Stepwise mutation of a minibinder against a cyclic nucleotide-binding domain protein

The target was a cyclic nucleotide-binding domain-containing protein from Gammaproteobacteria.

Target sequence: MDFLKHFVDWPNVASFEAQDIIFCEREPAEHLYVILSGEVELTFHGESLAIEQKGGIIGEMAVIDSASRNVLATALTPVTAAKLNTEQFRSMIDENTSFAMHAMATLANRLRAADNFIRRKLQDSAG

Starting binder sequence: DDDDDLLKELEKLAAKILKIAKEKKSIKASNEASQDKLEDLLQQMKKKLKKIKNANSKKIKKILLKVFFAMEDAFGVKLKAVEN

Backbone model:
């Protein structure tokens, strides 16, 4: 993940302890995170969607089109993460095609997880 | 120019991805086949980007942002549909 070198001297780095909630569903947000160390679990309505590690992107939805978080993000270990606002995120996509492709791969995985969650919910409703 | 041809191929890949992203806004959309295709198209796009000599051009920037935002919108719409 060669894009991570752009975060070595990043000015806005947050730290979380194990079991800390990084953000909640429907919480207003103006920034996203790129994980520098540790593991973060993303859950939606009590179900795990993903576990993100170093290089993982979380909270990107709030940056683009939503004033609110879509998922709950919980630190599973001690975590350090770079905080990015909308302009910083767009700049990373613009200036680093590796980051852009990684961000798209992240979204593709999230779309698969969302489809699986919806399928399970529809089966439960029918049943 | 080789970069021009690769850029046109990139635009075609992007158009296919945008179509899939639009379809994924529906909770009734087929998920496995369209998802496998989406992932394959993204991998093809990654390969094309590695061949382009001027990968940070203004045109490539616009293509990548457009694809990213369309996929982000699709994900957001799907999650909102579950809430309703």
């Amino acid at each position: 993940m060669d894009f991570l070198k752009h975060f070595v001297d990043w000015p806005n780095v947050a730290s979380f302890e194990a079991q800390d909630i990084i953000f909640c569903e429907r919480e207003p947000a103006e920034h996203l995170y790129v994980i520098l160390s540790g593991e973060v679990e993303l859950t939606f309505h009590g179900e795990s969607l993903a576990i993100e590690q170093k290089g993982g992107i979380i909270g990107e939805m709030a940056v683009i089109d939503s004033a609110s978080r879509n998922v709950l993000a919980t630190a599973l270990t001690p975590v350090t993460a770079a905080k990015l606002n909308t302009e910083q995120f767009r700049s990373m996509i613009d200036e680093n095609t590796s980051f852009a492709m990684h961000a798209m791969a992240t979204l593709a995985n999230r779309l698969r997880a969302a489809d699986n969650f919806i399928r399970r919910k529809l089966q439960d409703s029918a049943g | 120019d080789d970069d021009d041809d690769l850029l046109k191929e990139l635009e075609k890949l992007a158009a296919k991805i945008l179509k899939i992203a639009k379809e994924k806004k529906s909770i009734k959309a087929s998920n496995e086949a369209s998802q496998d295709k989406l992932e394959d198209l993204l991998q093809q796009m990654k390969k094309k980007l590695k061949k382009i000599k001027n990968a940070n051009s203004k045109k490539i920037k616009k293509i990548l942002l457009k694809v990213f935002f369309a996929m982000e919108d699709a994900f957001g719409v799907k999650l909102k549909a579950v809430e309703n």

All structures and outcomes here were predicted by a model rather than measured, and real binding may differ.

1. Once L79F was introduced, the design was predicted to bind far more weakly than its parent, the best design so far and here the starting sequence. In the binder's third helix, L79 had rested against target F44 and N70. With phenylalanine there, the binder could not be placed reliably on the target. The site may have lacked room for a rigid ring, even an equally hydrophobic one.

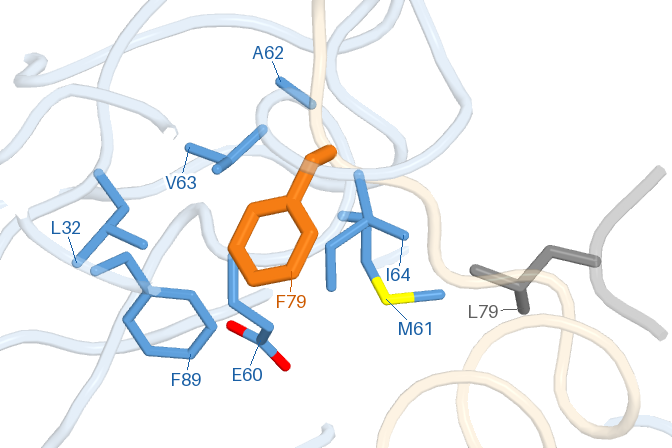
L79F overlaid on the parent's pose near target M61, V63 and I64, with the old side chain gray, the new one orange and target residues blue. Throughout, dashed lines are the polar contacts of just the one model drawn; the text follows the consensus of the predictions, so the two can differ.

2. The binder bearing E83R was expected to hold the target about as well as the parent. Near the end of helix 3, E83 had formed a salt bridge with target R26. Arginine paired with target E25 instead and leaned on F44, but brought its positive charge close to R26. The gains and losses plausibly cancelled, and E83 stayed.

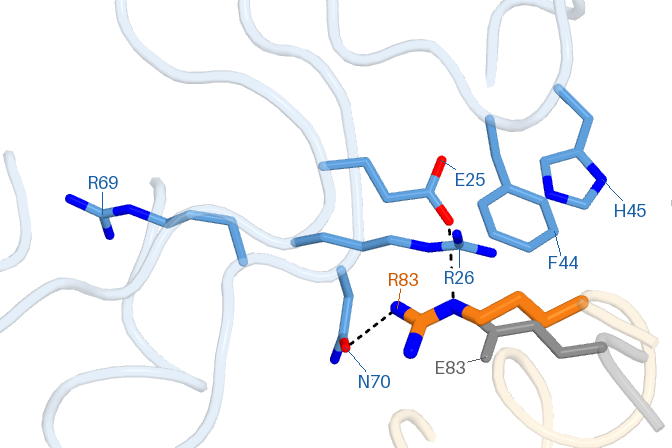
E83R beside target E25, R26 and F44.

3. When F68M was introduced, the modelled complex was much weaker. Binder F68, in helix 3, had sat in a hydrophobic pocket formed by target I64, F89, I93, A103, M104 and L107. The variant had no dependable bound arrangement. Methionine is also nonpolar, but its slim, flexible chain probably could not fill the space as the ring had.

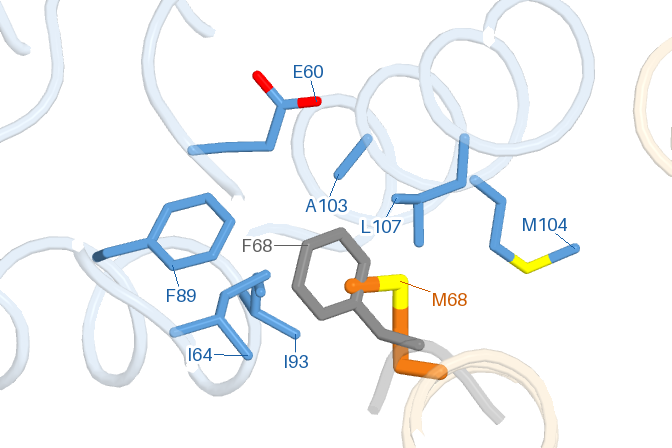
F68M among target F89, I93, M104 and L107.

4. There was reason to expect that F75Y with E83A made binding far weaker. Binder F75 had lain against target M61, R110, L111 and A114, and tyrosine added a polar hydroxyl to that ring. Alanine at binder position 83 removed the charge that paired with target R26. The resulting complex was too uncertain to interpret, and neither mutation could be blamed alone.

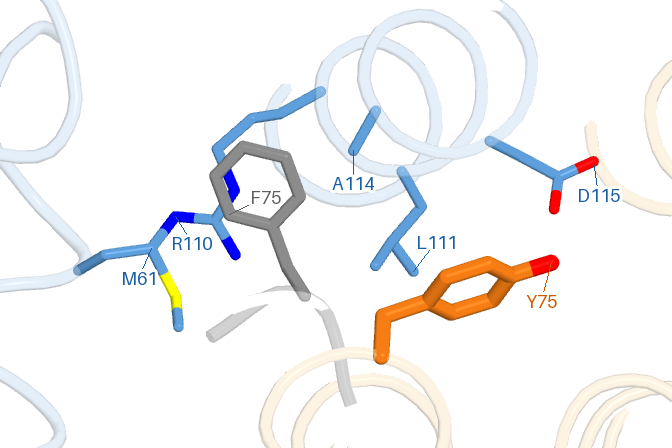
F75Y with target M61, R110, L111 and A114.

5. The variant with E32D and F68Y fell far short of the parent in predicted binding. In helix 2, binder E32 had formed a salt bridge with target R112, and aspartate shortened its reach. Tyrosine at binder position 68 added a hydroxyl that could be costly to bury in a nonpolar pocket. With no trustworthy placement and both mutations present, the cause remained open.

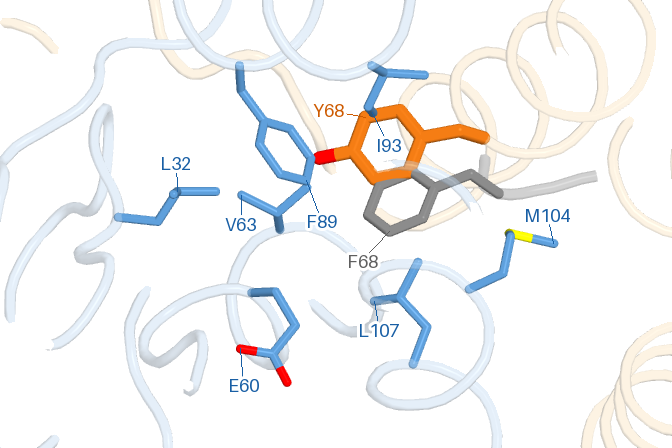
F68Y with target V63, F89, I93 and L107.

6. Once M45V was made, the design became a much weaker binder in the prediction. M45 had extended from helix 2 to target M101, whereas the variant found no well-defined position on the target. Valine may have been too short to reach, and its branching next to the backbone also suits a helix less well.

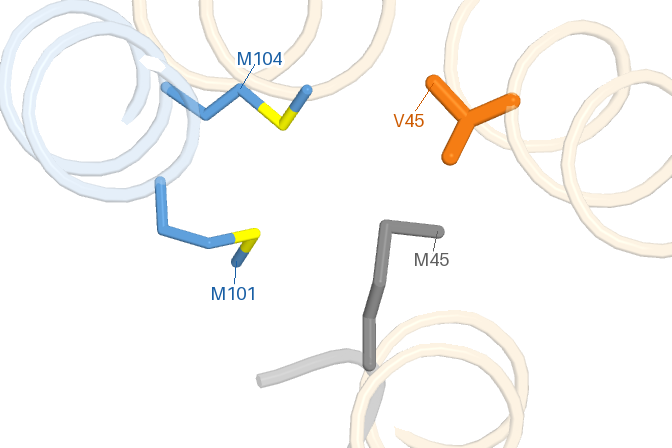
M45V laid onto the parent's pose, near target M101 and M104.

7. The binder bearing L42Q and N56L was predicted to stick far less well than the parent. Binder L42 had made hydrophobic contact with target M104, while loop residue N56 only grazed target E95, N96 and T97. The pair thus put a polar group by a greasy surface and a greasy group by a polar one. Either mismatch might have mattered, but no reliable complex emerged to distinguish them.

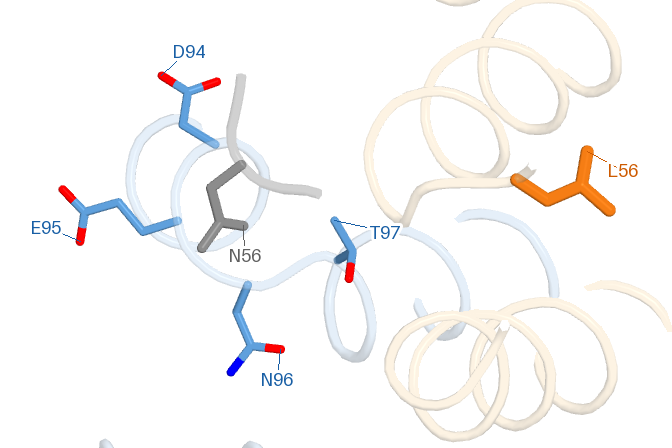
N56L on the parent's pose, beside target D94, E95, N96 and T97.

8. When I27V and K46Y were introduced, the computed complex was far weaker. Binder I27 had touched target I118 from a loop, and binder K46 had only brushed target M101. Valine trimmed the former, while tyrosine replaced a flexible charge with a bulky ring. The binder's placement became uncertain, and these modest contacts did not readily explain so large a loss.

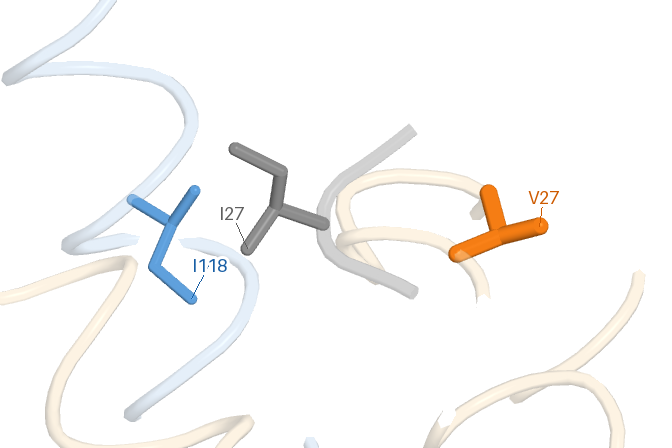
I27V overlaid on the parent's pose next to target I118.

9. There was reason to expect that Q35G weakened binding greatly. Binder Q35, in helix 2, had hydrogen-bonded to the backbone of target A108 and lain along R112. Glycine has no side chain for either job and tends to loosen helices, which may be why no convincing complex was found.

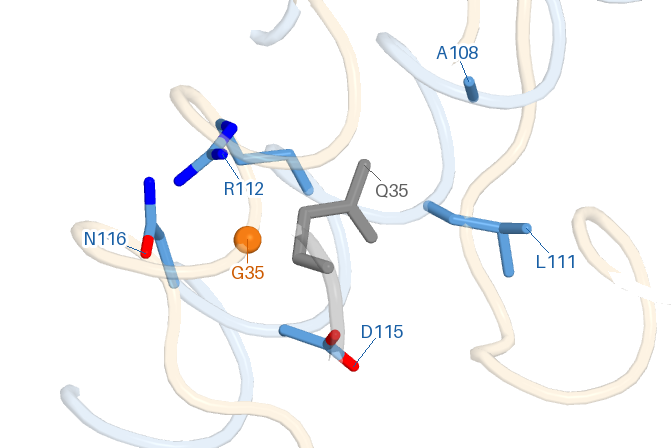
Q35G on the parent's pose, with target A108, L111 and R112.

10. The variant with F68E and L79F underperformed the parent by a wide margin in modelled binding. Glutamate put a charge where binder F68 had filled the hydrophobic pocket, and phenylalanine again replaced the leucine facing target F44 and N70. No dependable arrangement resulted, in keeping with the separate losses at these positions in steps 1 and 3.

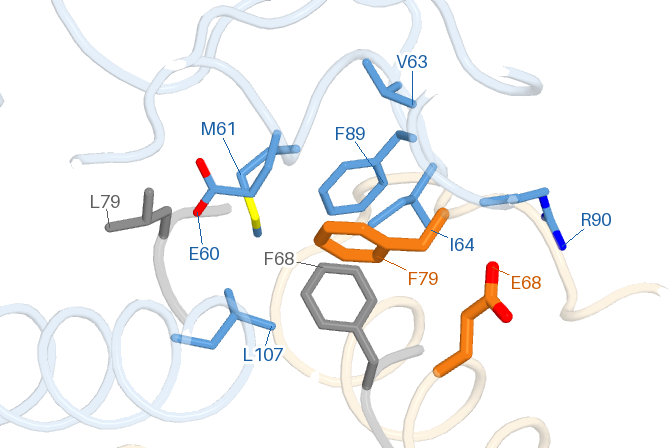
F68E and L79F laid onto the parent's pose, with target M61, I64, F89 and L107.

11. Once E72L was introduced, the design became a tighter binder by prediction. In helix 3, E72 had lain against target M61 and I64 without a salt bridge. Leucine kept those contacts and also reached target E60 and L107. It probably suited this largely nonpolar patch better, and avoided placing a negative charge near E60. Elsewhere, binder A29, L38 and F69 gained contact with target D115, A108 and V63, respectively, while binder I27, F68 and M71 lost contact with target I118, I64 and L111. The E72L design became the parent.

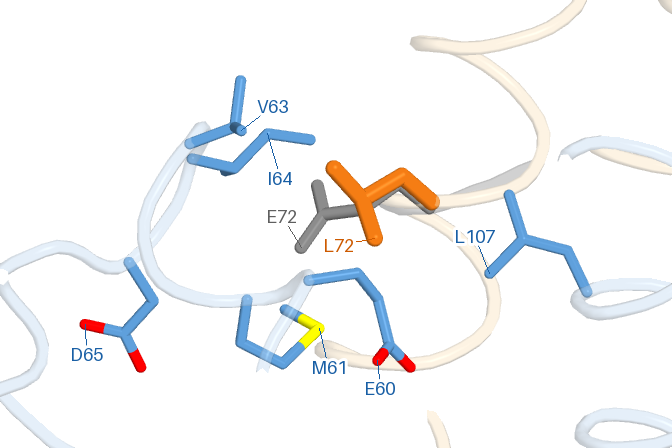
E72L among target E60, M61, I64 and L107.

12. The binder bearing E32D was computed to stick about as well as the new parent. In that parent, binder E32 only skimmed target R112. Aspartate formed salt bridges with target R112 and R119, while binder A29 lost contact with target D115. Exposed salt bridges compete with water and may have added little here. The mutation was not kept, but its neutrality pointed toward F68Y as the problem in step 5, albeit on a different parent.

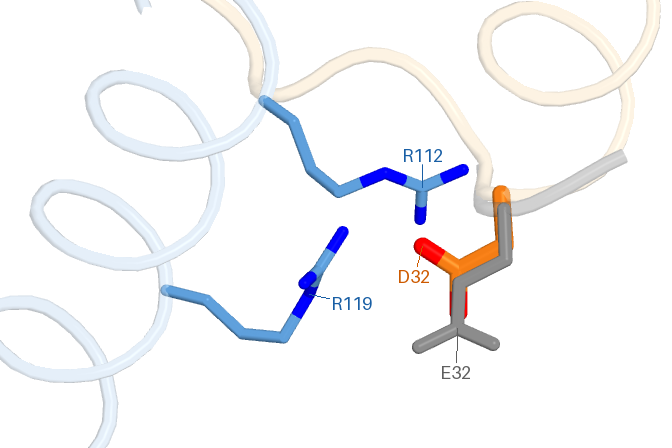
E32D with target R112 and R119.

13. When N56L was introduced alone, the predicted complex was much weaker. Binder N56 had made only glancing contact with target D94, E95 and T97, yet the variant could not be positioned with any certainty. The contacts did not account for this. Asparagine can adopt backbone shapes and cap helices in ways that leucine rarely does, so the binder's own loop may have depended on it.

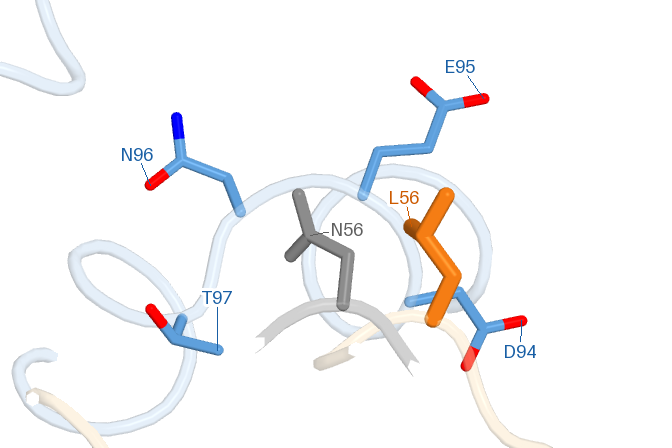
N56L near target D94, E95, N96 and T97.

14. There was reason to expect that S30V with V82A made binding stronger. In the loop before helix 2, binder S30 had hydrogen-bonded to target D115. Valine gave up that bond but nestled against target D115, I118 and R119, keeping the backbone hydrogen bond to R119. At binder position 82, alanine lost contact with target F44, retained F117 and I118, and gained a backbone hydrogen bond to K121. Binder I27, L79 and E83 picked up target I118, L49 and H45, respectively, while binder A29 and K78 no longer pressed against target D115. A more hydrophobic loop and a smaller helix residue may have allowed a closer fit, though neither mutation was tested alone. Both joined E72L in the parent.

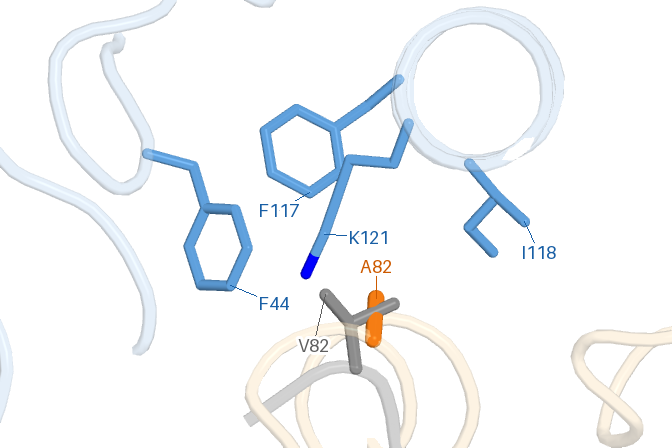
V82A beside target F44, F117, I118 and K121.

15. The variant with E32D and Q35K trailed far behind this parent in predicted binding. Binder K35 exchanged glutamine's hydrogen bond to the target A108 backbone, and its contact with R112, for a salt bridge with target D115. Binder D32 kept a salt bridge with target R119 but sat close to the like-charged D115, and binder V30 lost its backbone bond to R119. Repulsion and lost hydrogen bonds probably outweighed the new charge pair.

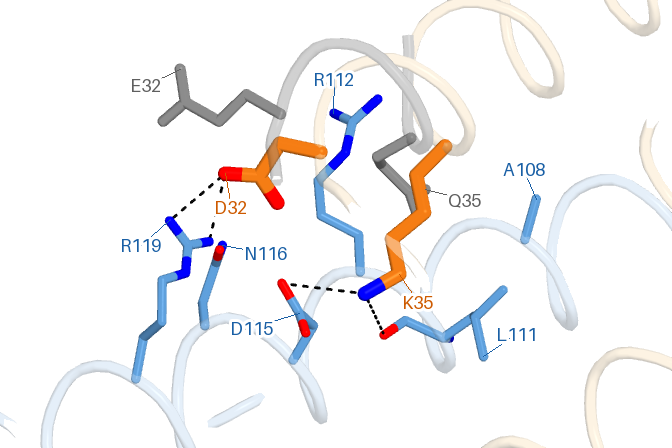
Q35K and E32D with target A108, R112, D115 and R119.

16. Once F75Y was made alone, the modelled binder was neither appreciably tighter nor weaker. Both rings lay against target R110 and L111, so the hydroxyl appeared tolerated without adding anything, and F75 was retained. The loss in step 4 might therefore have come from E83A, from the combination, or from the earlier parent's fit, in which this ring also touched target M61 and A114.

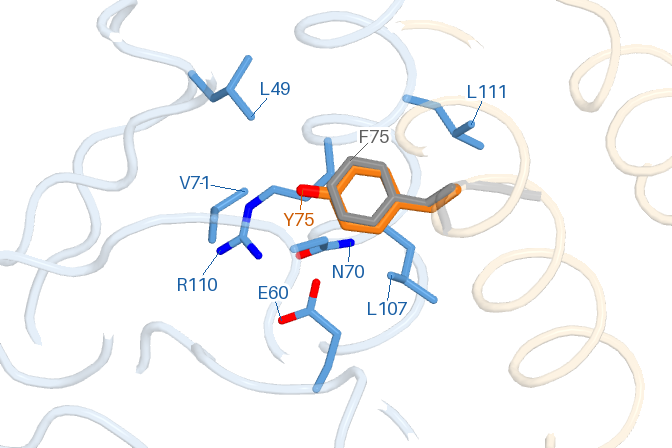
F75Y near target L107, R110 and L111.

17. The binder bearing Q35K alone was predicted to stick less well than the parent. Lysine still touched target R112 but lost the hydrogen bond to the A108 backbone. Binder V30 again lost its bond to target R119, and binder L79 parted from target L49. New packing of binder E32 on target R119 and binder K78 on target D115 apparently did not compensate. Together with Q35G, this suggested that glutamine's hydrogen bond mattered. The drop was smaller than in step 15, implying that E32D had added harm alongside lysine.

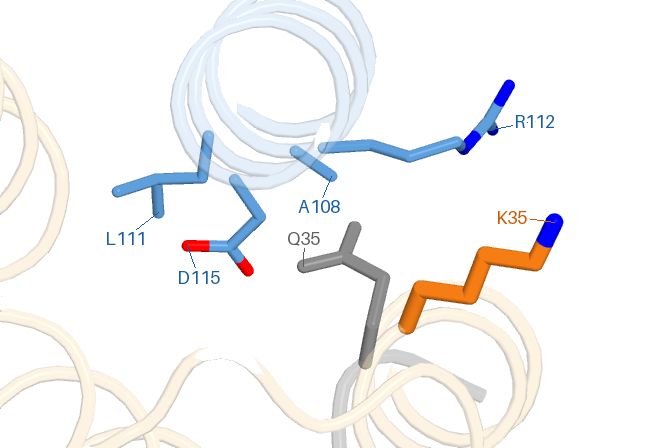
Q35K with target A108, L111, R112 and D115.

18. When K78F was introduced, the computed complex was far weaker. In helix 3, binder K78 had laid its chain against target A114 and I118 and paired its charge with D115. Phenylalanine touched target L111 and A114 but could form no salt bridge. Binder V30 lost its contact with target D115 and its backbone bond to R119, meeting L122 instead. Binder Q35 moved its hydrogen bond from target A108 to R119 and came against D115. The lysine thus seemed to help keep this region aligned, and it stayed.

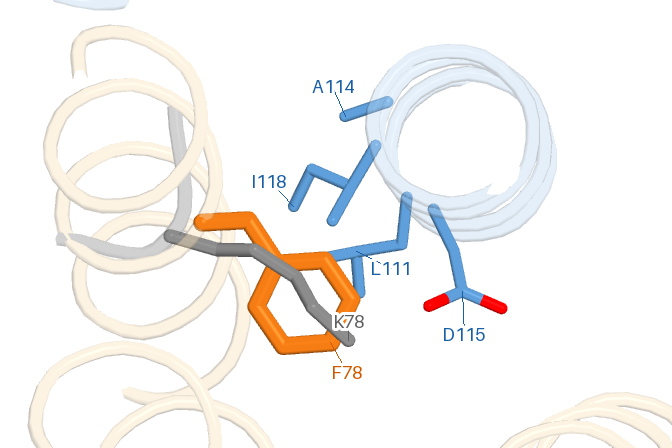
K78F among target L111, A114, D115 and I118.

The best design came from step 14 and carried S30V, E72L and V82A. It was predicted to bind far better than the starting design, with a confidently modelled interface.

Final binder sequence: DDDDDLLKELEKLAAKILKIAKEKKSIKAVNEASQDKLEDLLQQMKKKLKKIKNANSKKIKKILLKVFFAMLDAFGVKLKAAEN

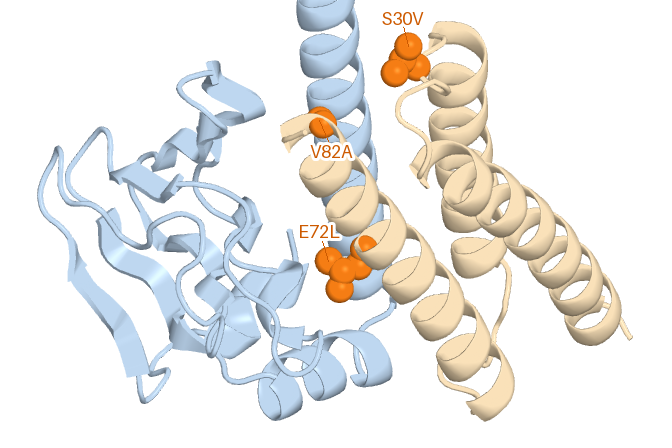
The whole final complex, with the target pale blue, the binder pale orange and the side chains changed by S30V, E72L and V82A as orange spheres.

Against this target, the predictions favored a hydrophobic binder face with closely fitted side chains. Helix 3 did best with phenylalanine at 68 in the pocket around target F89, I93, M104 and L107, leucine at 72 against target M61 and I64, and leucine at 79 by target F44. Helix 2 covered target M101 and M104 with L42 and M45. Valine at binder position 30 and alanine at 82 were favored as a pair around target I118.

The favored polar contacts were binder Q35 bonding to the target A108 backbone, binder K78 pairing with target D115, and probably the backbone of binder residue 30 bonding to target R119. Binder N56 was also best left in place despite its slight contact. Binder positions 32, 75 and 83 each tolerated the single mutation tried, without gain. The predictions argued against replacing the ring at 68, enlarging 79, shortening 45, leaving an acid at 72, or trading the hydrogen bond at 35 for a positive charge.